Biochemist: One aspartate in a target loop sits among an arginine, a tyrosine and a glutamine from the antibody's heavy chain. The target is an acyl carrier protein from Streptomyces, possibly just one domain of it.

The target sequence: MDETAGVTVAPADASGPAEADVVRTVVDALSSTLGVPGGVDAHDDFFELGGNSLLAAQTVALLRRRLGVKVTVRELFTARTAAALAALIGPRVLAARS

The starting antibody: VH: EVQLVQSGAEVKKPGASVKVSCKASGYTFTYFRMYWVRQAPGQGLEWIGEILPSKGLTNFNEKFKSRATLTVDTSTSTAYLELSSLRSEDTAVYYCARLQRESYWGQGTLVTVSS VL: DIQMTQSPSSLSASVGDRVTITCKASQNVDTVLAWFQQKPGKAPKGLIYSAKNLESGVPSRFSGSGSGTDFTLTISSLQPEDFATYYCQQRLSMPFTFGQGTKVEIK

This is the structural model for those sequences.
């Protein structure tokens, strides 16, 4: 009976750099553009916090730069919250890293 | 230097209301959300609700929404929780907290509801 | 509601031990998770925000990891002052729920 040369131990998990925190990135962008220095919460409604089309454009531009994916003003308007927007765009961020 | 100082312990009868104060110091009160959390004796923590003073925006745990009122007085940097229609199961320590990146908690206010 | 389940409910360990506490969410909470320490008769104290970030003034023996539904708090070398109950909390979706707590006792 042949003894197979030993089982190859899988290399240590080769995780890339720390995974981007999409929710935190959206929260930070919203906090900056909406003027909430202490930070917005992931469930806060963009419009209830004083959001408008100008602030939405600024937020989206910031998110495009930080995440490197498409994000639109319409998507922010429809999502209304950081949590919902992050859920929408999160798959794009993951795909962009593959 | 950030401090949250709460009002003293309360003893209430069922059906009464209680109003707990939380005076903040050491930071810009209107910039940060204030959370309210309670802990029944020997039990875990339960979120009641929150208020963003600069916007007047409140959110509640649905469990408390019909009985809880959250207010602030920005001139005194003080947040308030009022809980009405008290029951014996409302006996707990009530905390105010600032829970953004750095967290700060009040010392707690024991509310005892007994007949 | 998002249920937060901690394991174990309690543990007993010696000074110097590595202690691991897990927190499992019933639904995705991304990284919107915090860890708190509470000693008997005291208010909770924040340890970790956003799953992995150590609060200022918290000893470096504390660390957090995880995202999505599975989270871990690690104390690399347990100290006598670490006797406490530890809670996780998610703040992604209202109501913001806490785990039931993990009591750490020092032998």
């Amino acid at each position: 009976m042949d003894e197979t040369a030993g089982v190859t131990v899988a290399p240590a998990d080769a995780s890339g750099p720390a995974e981007a925190d999409v929710v935190r990135t959206v929260v930070d962008a919203l906090s900056s553009t909406l003027g909430v220095p202490g930070g917005v919460d992931a469930h806060d409604d963009f419009f209830e916090l004083g959001g408008n089309s100008l602030l939405a454009a600024q937020t989206v531009a910031l998110l495009r730069r930080r995440l490197g994916v498409k994000v639109t003003v319409r998507e922010l308007f429809t999502a209304r919250t950081a949590a919902a927007l992050a859920a929408l765009i999160g798959p794009r961020v993951l795909a962009a890293r593959s | 230097e950030v401090q949250l100082v709460q009002s003293g312990a309360e003893v209430k009868k069922p059906g009464a209301s209680v109003k707990v104060s939380c005076k903040a110091s050491g930071y810009t009160f209107t910039y940060f959300r204030m959370y309210w959390v309670r802990q029944a004796p020997g039990q875990g923590l339960e979120w009641i609700g929150e208020i963003l003073p600069s916007k007047g925006l409140t959110n509640f745990n649905e469990k408390f929404k019909s009985r809880a009122t959250l207010t602030v007085d920005t001139s005194t940097s003080t947040a308030y929780l009022e809980l009405s229609s008290l029951r014996s199961e409302d006996t707990a320590v009530y905390y105010c907290a600032r829970l953004q990146r750095e967290s700060y908690w009040g010392q707690g206010t024991l509310v005892t509801v007994s007949s | 509601d998002i249920q937060m389940t901690q394991s174990p409910s309690s543990l007993s360990a010696s000074v110097g031990d590595r202690v691991t506490i897990t927190c499992k969410a019933s639904q995705n909470v991304d990284t919107v998770l915090a860890w708190f320490q509470q000693k008997p008769g005291k208010a909770p104290k924040g340890l970790i925000y956003s799953a992995k970030n150590l609060e200022s003034g918290v000893p470096s023996r504390f660390s957090g990891s995880g995202s999505g539904t599975d989270f871990t708090l690690t104390i690399s070398s347990l100290q006598p002052e670490d006797f406490a109950t530890y809670y996780c909390q998610q703040r992604l979706s209202m109501p913001f729920t806490f785990g039931q707590g993990t009591k750490v006792e020092i032998k």

How is the site arranged?

Structural biologist: All structures and effects here are computed predictions of the interface, not measurements. Numbering is sequential along each chain, and residues not called heavy or light are the target's.

That aspartate is Asp41. Heavy Arg33 forms salt bridges with it and Asp44, while heavy Arg101 pairs with Asp28. The light chain covers helical Val23 and Ala83, and both chains meet at His43.

Biochemist: What comes of heavy Glu50Thr + Lys55Phe, in CDR-H2?

Structural biologist: Computed binding goes down sharply, and no reliable complex emerges. Heavy Glu50, though close to the like charges of Asp41 and Asp44, normally hydrogen-bonds to His43, and heavy Lys55 lies against Leu49. Either replacement could be responsible, and the starting design remains the incumbent.

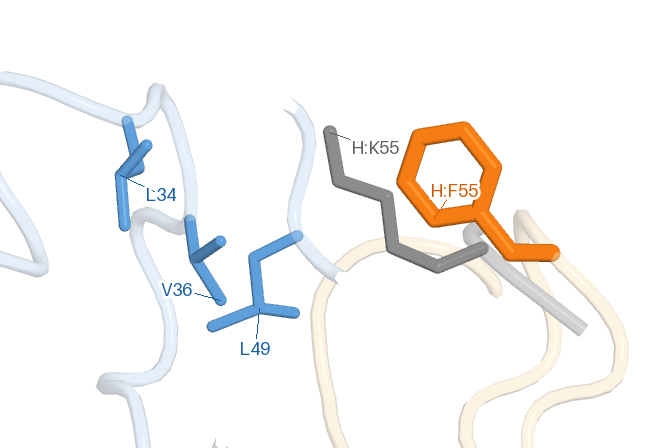
Heavy Lys55Phe, overlaid on the earlier pose near Leu34, Val36 and Leu49, with the old side chain gray, the new one orange and target residues blue. In every panel, a dashed line is a polar contact in that particular model; the description keeps to bonds found in a majority of the models.

Biochemist: And light Asp30Tyr + Met94Leu, in CDR-L1 and CDR-L3?

Structural biologist: Predicted affinity increases, and both changes carry forward. The antibody moves somewhat, but light 30 still meets Val23 and light 94 still meets His43. A ring plausibly suits that nonpolar valine better than a carboxylate does, although the two changes share the credit.

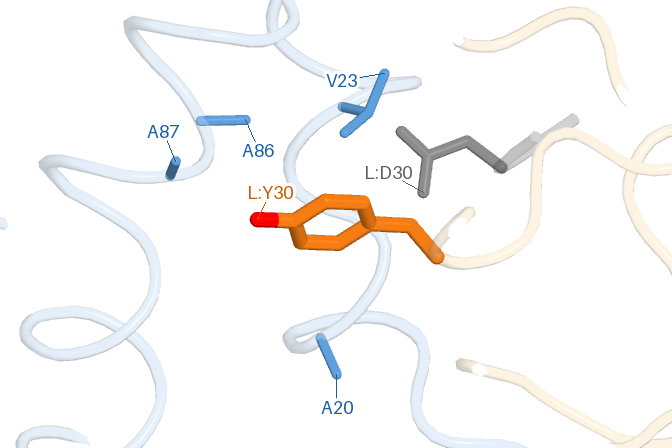
Light Asp30Tyr with Ala20, Val23, Ala86 and Ala87.

Biochemist: How about heavy Lys55Trp + light Leu92Phe?

Structural biologist: That is a poorer predicted binder than the incumbent. Heavy Trp55 keeps the Leu49 contact, but as the antibody repositions, light Phe92 holds only Ala83, where leucine also reaches Val23. One or both rings may fit awkwardly.

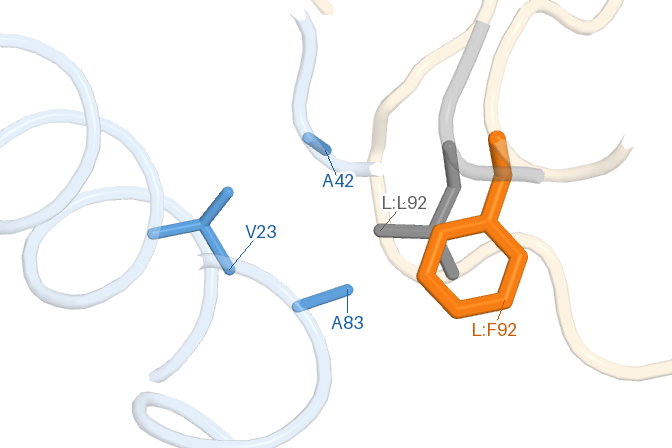
Light Leu92Phe beside Val23, Ala42 and Ala83.

Biochemist: What does heavy Leu52Phe + light Arg91Lys do?

Structural biologist: Computed binding goes up, making this the incumbent. In CDR-H2, heavy Phe52 spans Val36 and Leu49, whereas leucine meets only Val36. Light 91 stays marginal, grazing Asp41, Ala42 and His43 instead of Ala42 alone. The fit also adjusts, bringing light Tyr30 against Ala86. Wider hydrophobic coverage is a plausible cause, but neither change is isolated.

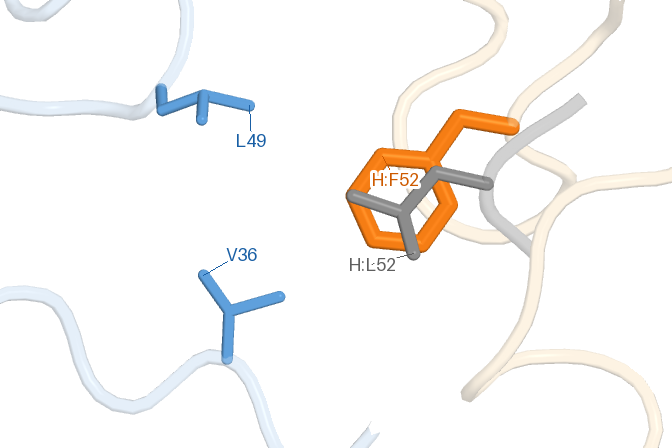
Heavy Leu52Phe with Val36 and Leu49.

Biochemist: What about light Thr31Asp alone?

Structural biologist: It is expected to be a stronger binder, so it joins the incumbent. The threonine simply rests against Ala20. Aspartate forms a salt bridge with Arg24, and its backbone hydrogen-bonds to that of Ala20. The target site is largely acidic, but this spot offers a positive partner, which probably explains the gain.

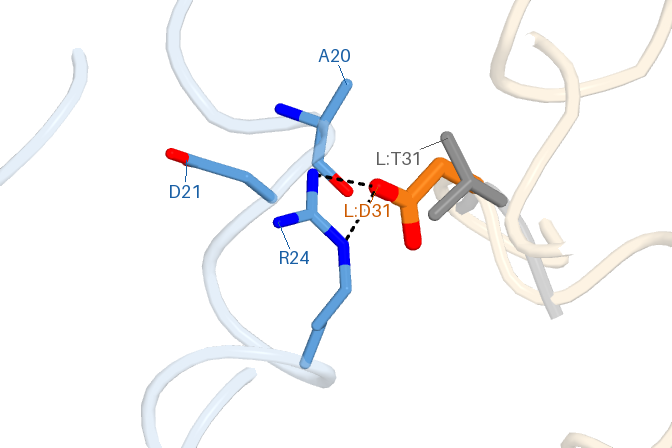
Light Thr31Asp near Ala20, Asp21 and Arg24.

Biochemist: Where does light Tyr30Ile + Leu94Gly lead?

Structural biologist: To a large decrease in predicted affinity. Light Ile30 reaches Glu19 and Ala20 as well as Val23, and light Asn28 gains a hydrogen bond to Glu19. But glycine has no side chain to lay against His43. Light Val32 also leaves Val23, and light Asp31 loses its backbone bond. The new contacts apparently cannot compensate.

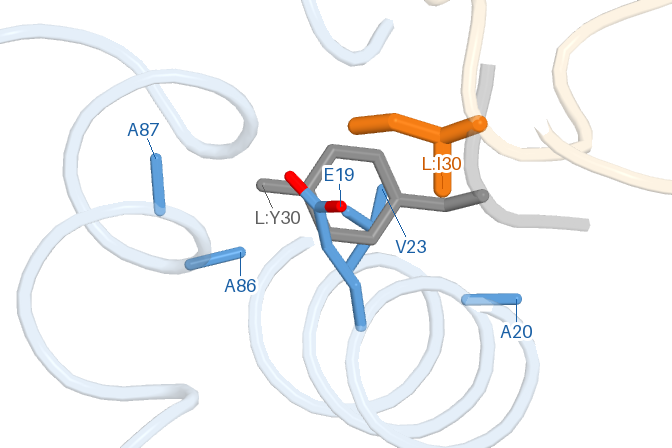
Light Tyr30Ile among Glu19, Ala20, Val23, Ala86 and Ala87.

Biochemist: And light Tyr30Leu + Asp31Val?

Structural biologist: A much poorer predicted binder. Light Leu30 still meets Val23, but light Val31 merely leans on Ala20, without the backbone bond or the Arg24 salt bridge. Elsewhere, heavy Tyr31 loses its backbone bond to Gly38, and light Leu92 leaves Val23. Removing the charge pair likely contributes, as may removing the ring.

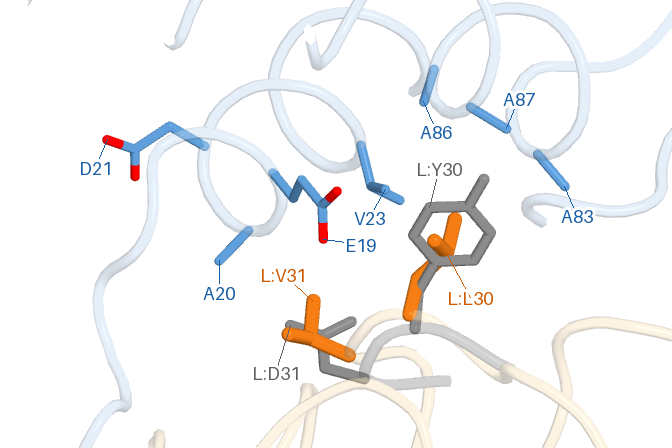
Light Tyr30Leu + Asp31Val with Glu19, Ala20, Asp21, Val23, Ala83, Ala86 and Ala87.

Biochemist: How does heavy Gln100Thr + light Ser50Gln fare?

Structural biologist: Computed binding is essentially unchanged, so the incumbent stays. In CDR-H3, the shorter heavy Thr100 only brushes Gly38, which glutamine lies against. In CDR-L2, light Gln50 makes fuller contact with Arg24 than serine does, and light Tyr30 picks up Ala20. These effects may cancel, or each may matter little.

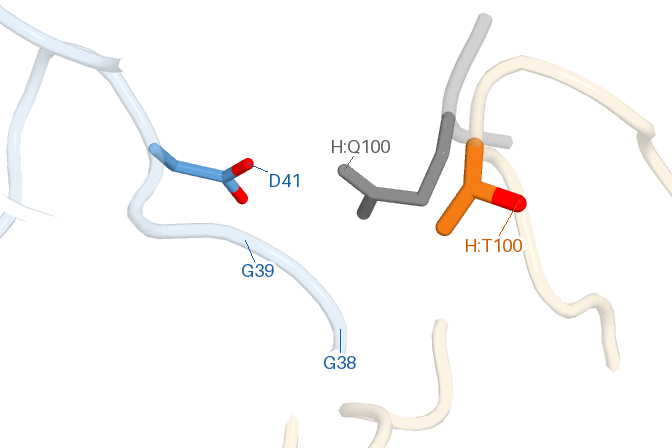
Heavy Gln100Thr beside Gly38, Gly39 and Asp41.

Biochemist: What happens with light Leu94Asn?

Structural biologist: Predicted affinity decreases steeply. Asparagine is about leucine's size, but polar, and it keeps no lasting contact with His43. The backbone bonds to Gly38 and Ala20 disappear, as does light Leu92's contact with Val23, although heavy Gln100 gains a hydrogen bond to the Gly39 backbone. Since this is a single change, it suggests that nonpolar contact with His43 steadies the wider interface.

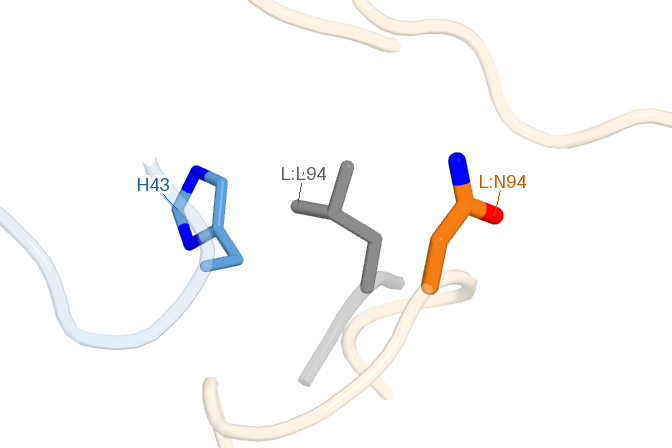
Light Leu94Asn next to His43.

Biochemist: And heavy Arg33Tyr + light Asp31Thr?

Structural biologist: It is expected to be a far weaker binder, and its placement is too uncertain to read contacts from. The changes remove the charges that pair with Asp41, Asp44 and Arg24. Earlier designs dock with light Thr31, so I suspect the loss of heavy Arg33 matters more.

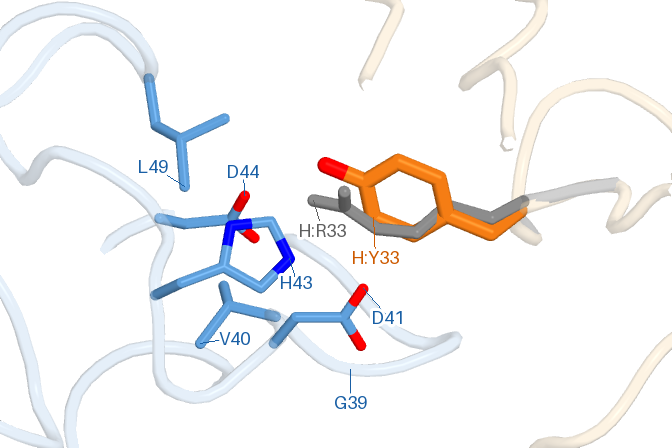
Heavy Arg33Tyr, overlaid on the earlier pose, with Gly39, Val40, Asp41, His43, Asp44 and Leu49.

Biochemist: What of heavy Arg101Phe + light Leu92Phe?

Structural biologist: Computed binding goes a long way down. Heavy Phe101 cannot form the salt bridge to Asp28 and just skims Gly38. Light Phe92 retains both Val23 and Ala83 here, which points toward the missing charge, without clearing the ring. Heavy Gln100 gains the Gly39 bond, while light Asp31 loses its bond to Ala20.

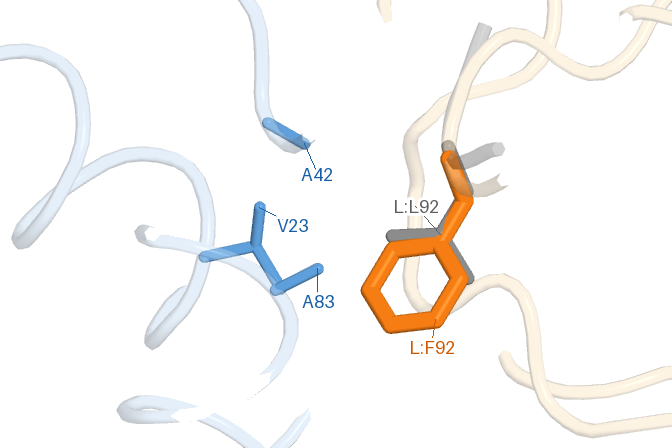
Light Leu92Phe near Val23, Ala42 and Ala83.

Biochemist: How about heavy Arg33Pro + light Leu94Tyr?

Structural biologist: That makes a far poorer predicted binder, and the antibody docks differently. Heavy Pro33 sits against Gly50 instead of pairing with Asp41 and Asp44. Light Tyr94 leaves His43 to lie against Asn52 and Leu54, hydrogen-bonding to the asparagine. Altering two likely anchors together seems to undo the original arrangement.

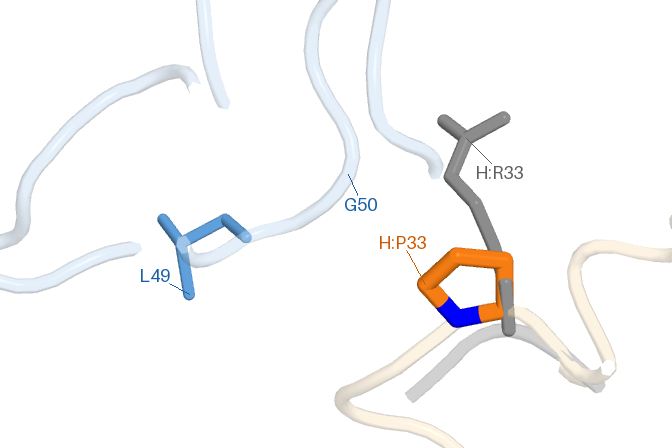
Heavy Arg33Pro, with the old binder overlaid on the new pose, near Leu49 and Gly50.

Biochemist: And heavy Tyr31Val + Arg33Asn, both in CDR-H1?

Structural biologist: Predicted affinity decreases greatly, with no trustworthy docking. Valine removes the ring that rests on Pro37, and asparagine is too short and uncharged to replace arginine's salt bridges. That fits the other heavy Arg33 replacements, though each comes with a second change.

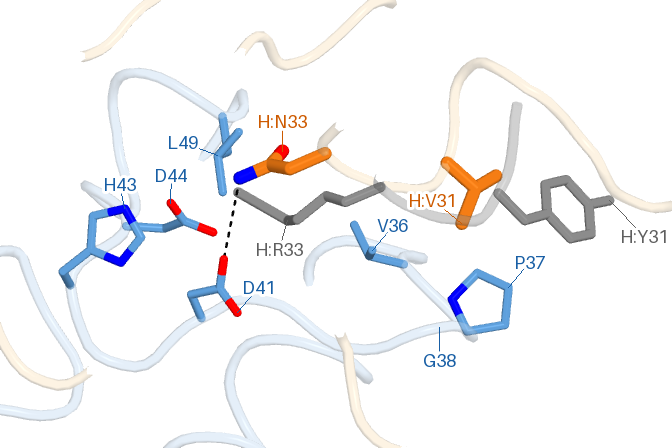
Heavy Tyr31Val + Arg33Asn with Val36, Pro37, Gly38, Asp41, His43, Asp44 and Leu49.

Biochemist: What does heavy Arg101Asp + light Leu92Val give?

Structural biologist: We expect a much weaker binder. Heavy Asp101 has no consistent target contact, and its charge would repel Asp28, the arginine's partner. The shorter light Val92 loses Val23 and only grazes His43 and Ala83. Light Asp31's backbone bond goes too. Both charge and reach may contribute.

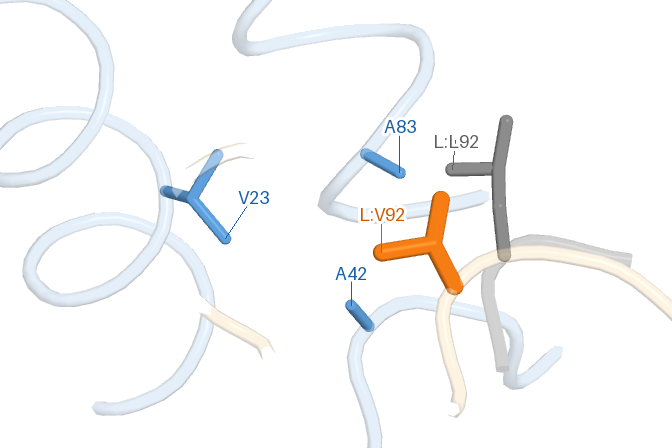
Light Leu92Val with Val23, Ala42 and Ala83.

Biochemist: And light Tyr30Arg + Val32Ser?

Structural biologist: Computed binding goes down heavily, and the complex cannot be modelled with confidence. Both original side chains lie against Val23. A charged group and a small polar one probably cover that hydrophobic surface poorly.

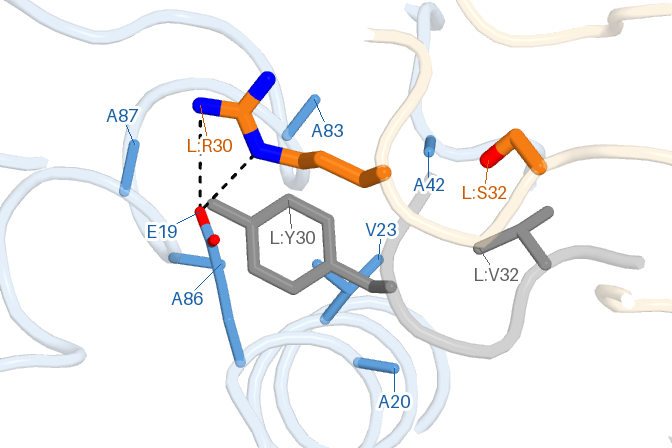
Light Tyr30Arg + Val32Ser among Glu19, Ala20, Val23, Ala42, Ala83, Ala86 and Ala87.

Biochemist: What about heavy Tyr31Phe?

Structural biologist: Predicted affinity holds about level, and the incumbent keeps tyrosine. Phenylalanine preserves the Pro37 contact and the backbone bond to Gly38, while light Tyr30 picks up Ala20. The hydroxyl appears dispensable.

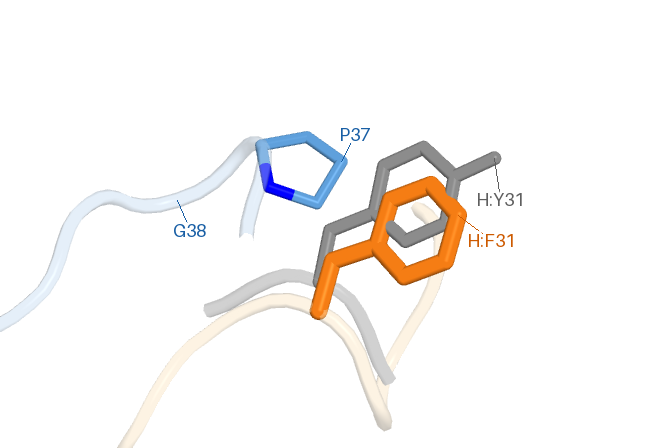
Heavy Tyr31Phe beside Pro37 and Gly38.

Biochemist: Which design comes out best overall?

Structural biologist: The one carrying heavy Leu52Phe and light Asp30Tyr + Thr31Asp + Arg91Lys + Met94Leu. It is a far better predicted binder than the start, with a confidently modelled interface.

Its sequence: VH: EVQLVQSGAEVKKPGASVKVSCKASGYTFTYFRMYWVRQAPGQGLEWIGEIFPSKGLTNFNEKFKSRATLTVDTSTSTAYLELSSLRSEDTAVYYCARLQRESYWGQGTLVTVSS VL: DIQMTQSPSSLSASVGDRVTITCKASQNVYDVLAWFQQKPGKAPKGLIYSAKNLESGVPSRFSGSGSGTDFTLTISSLQPEDFATYYCQQKLSLPFTFGQGTKVEIK

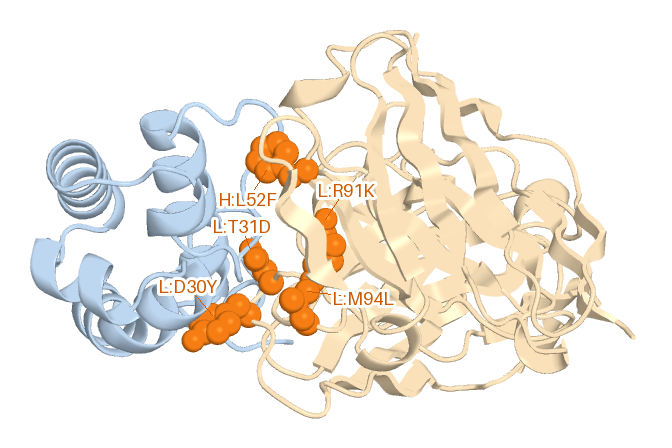
The whole final complex, with the target pale blue, the binder pale orange and side chains that differ from the start as orange spheres.

Biochemist: So what does this target want from a binder?

Structural biologist: The predictions favor matched charges: heavy Arg33 for Asp41 and Asp44, heavy Arg101 for Asp28, and light Asp31 for Arg24. Heavy Tyr35 and Glu50 add hydrogen bonds to Asp41 and His43.

They also favor nonpolar cover: light Tyr30, Val32 and Leu92 around Val23, light Leu94 and Phe96 against His43, heavy Phe52 across Val36 and Leu49, and either tyrosine or phenylalanine at heavy 31 over Pro37.

They argue against removing those charges, putting polar residues in place of that cover, shrinking light 94, or resizing light 92. The evidence is cleanest for light Asp31 and Leu94, where single changes show the effect; most other preferences are inferred from paired changes.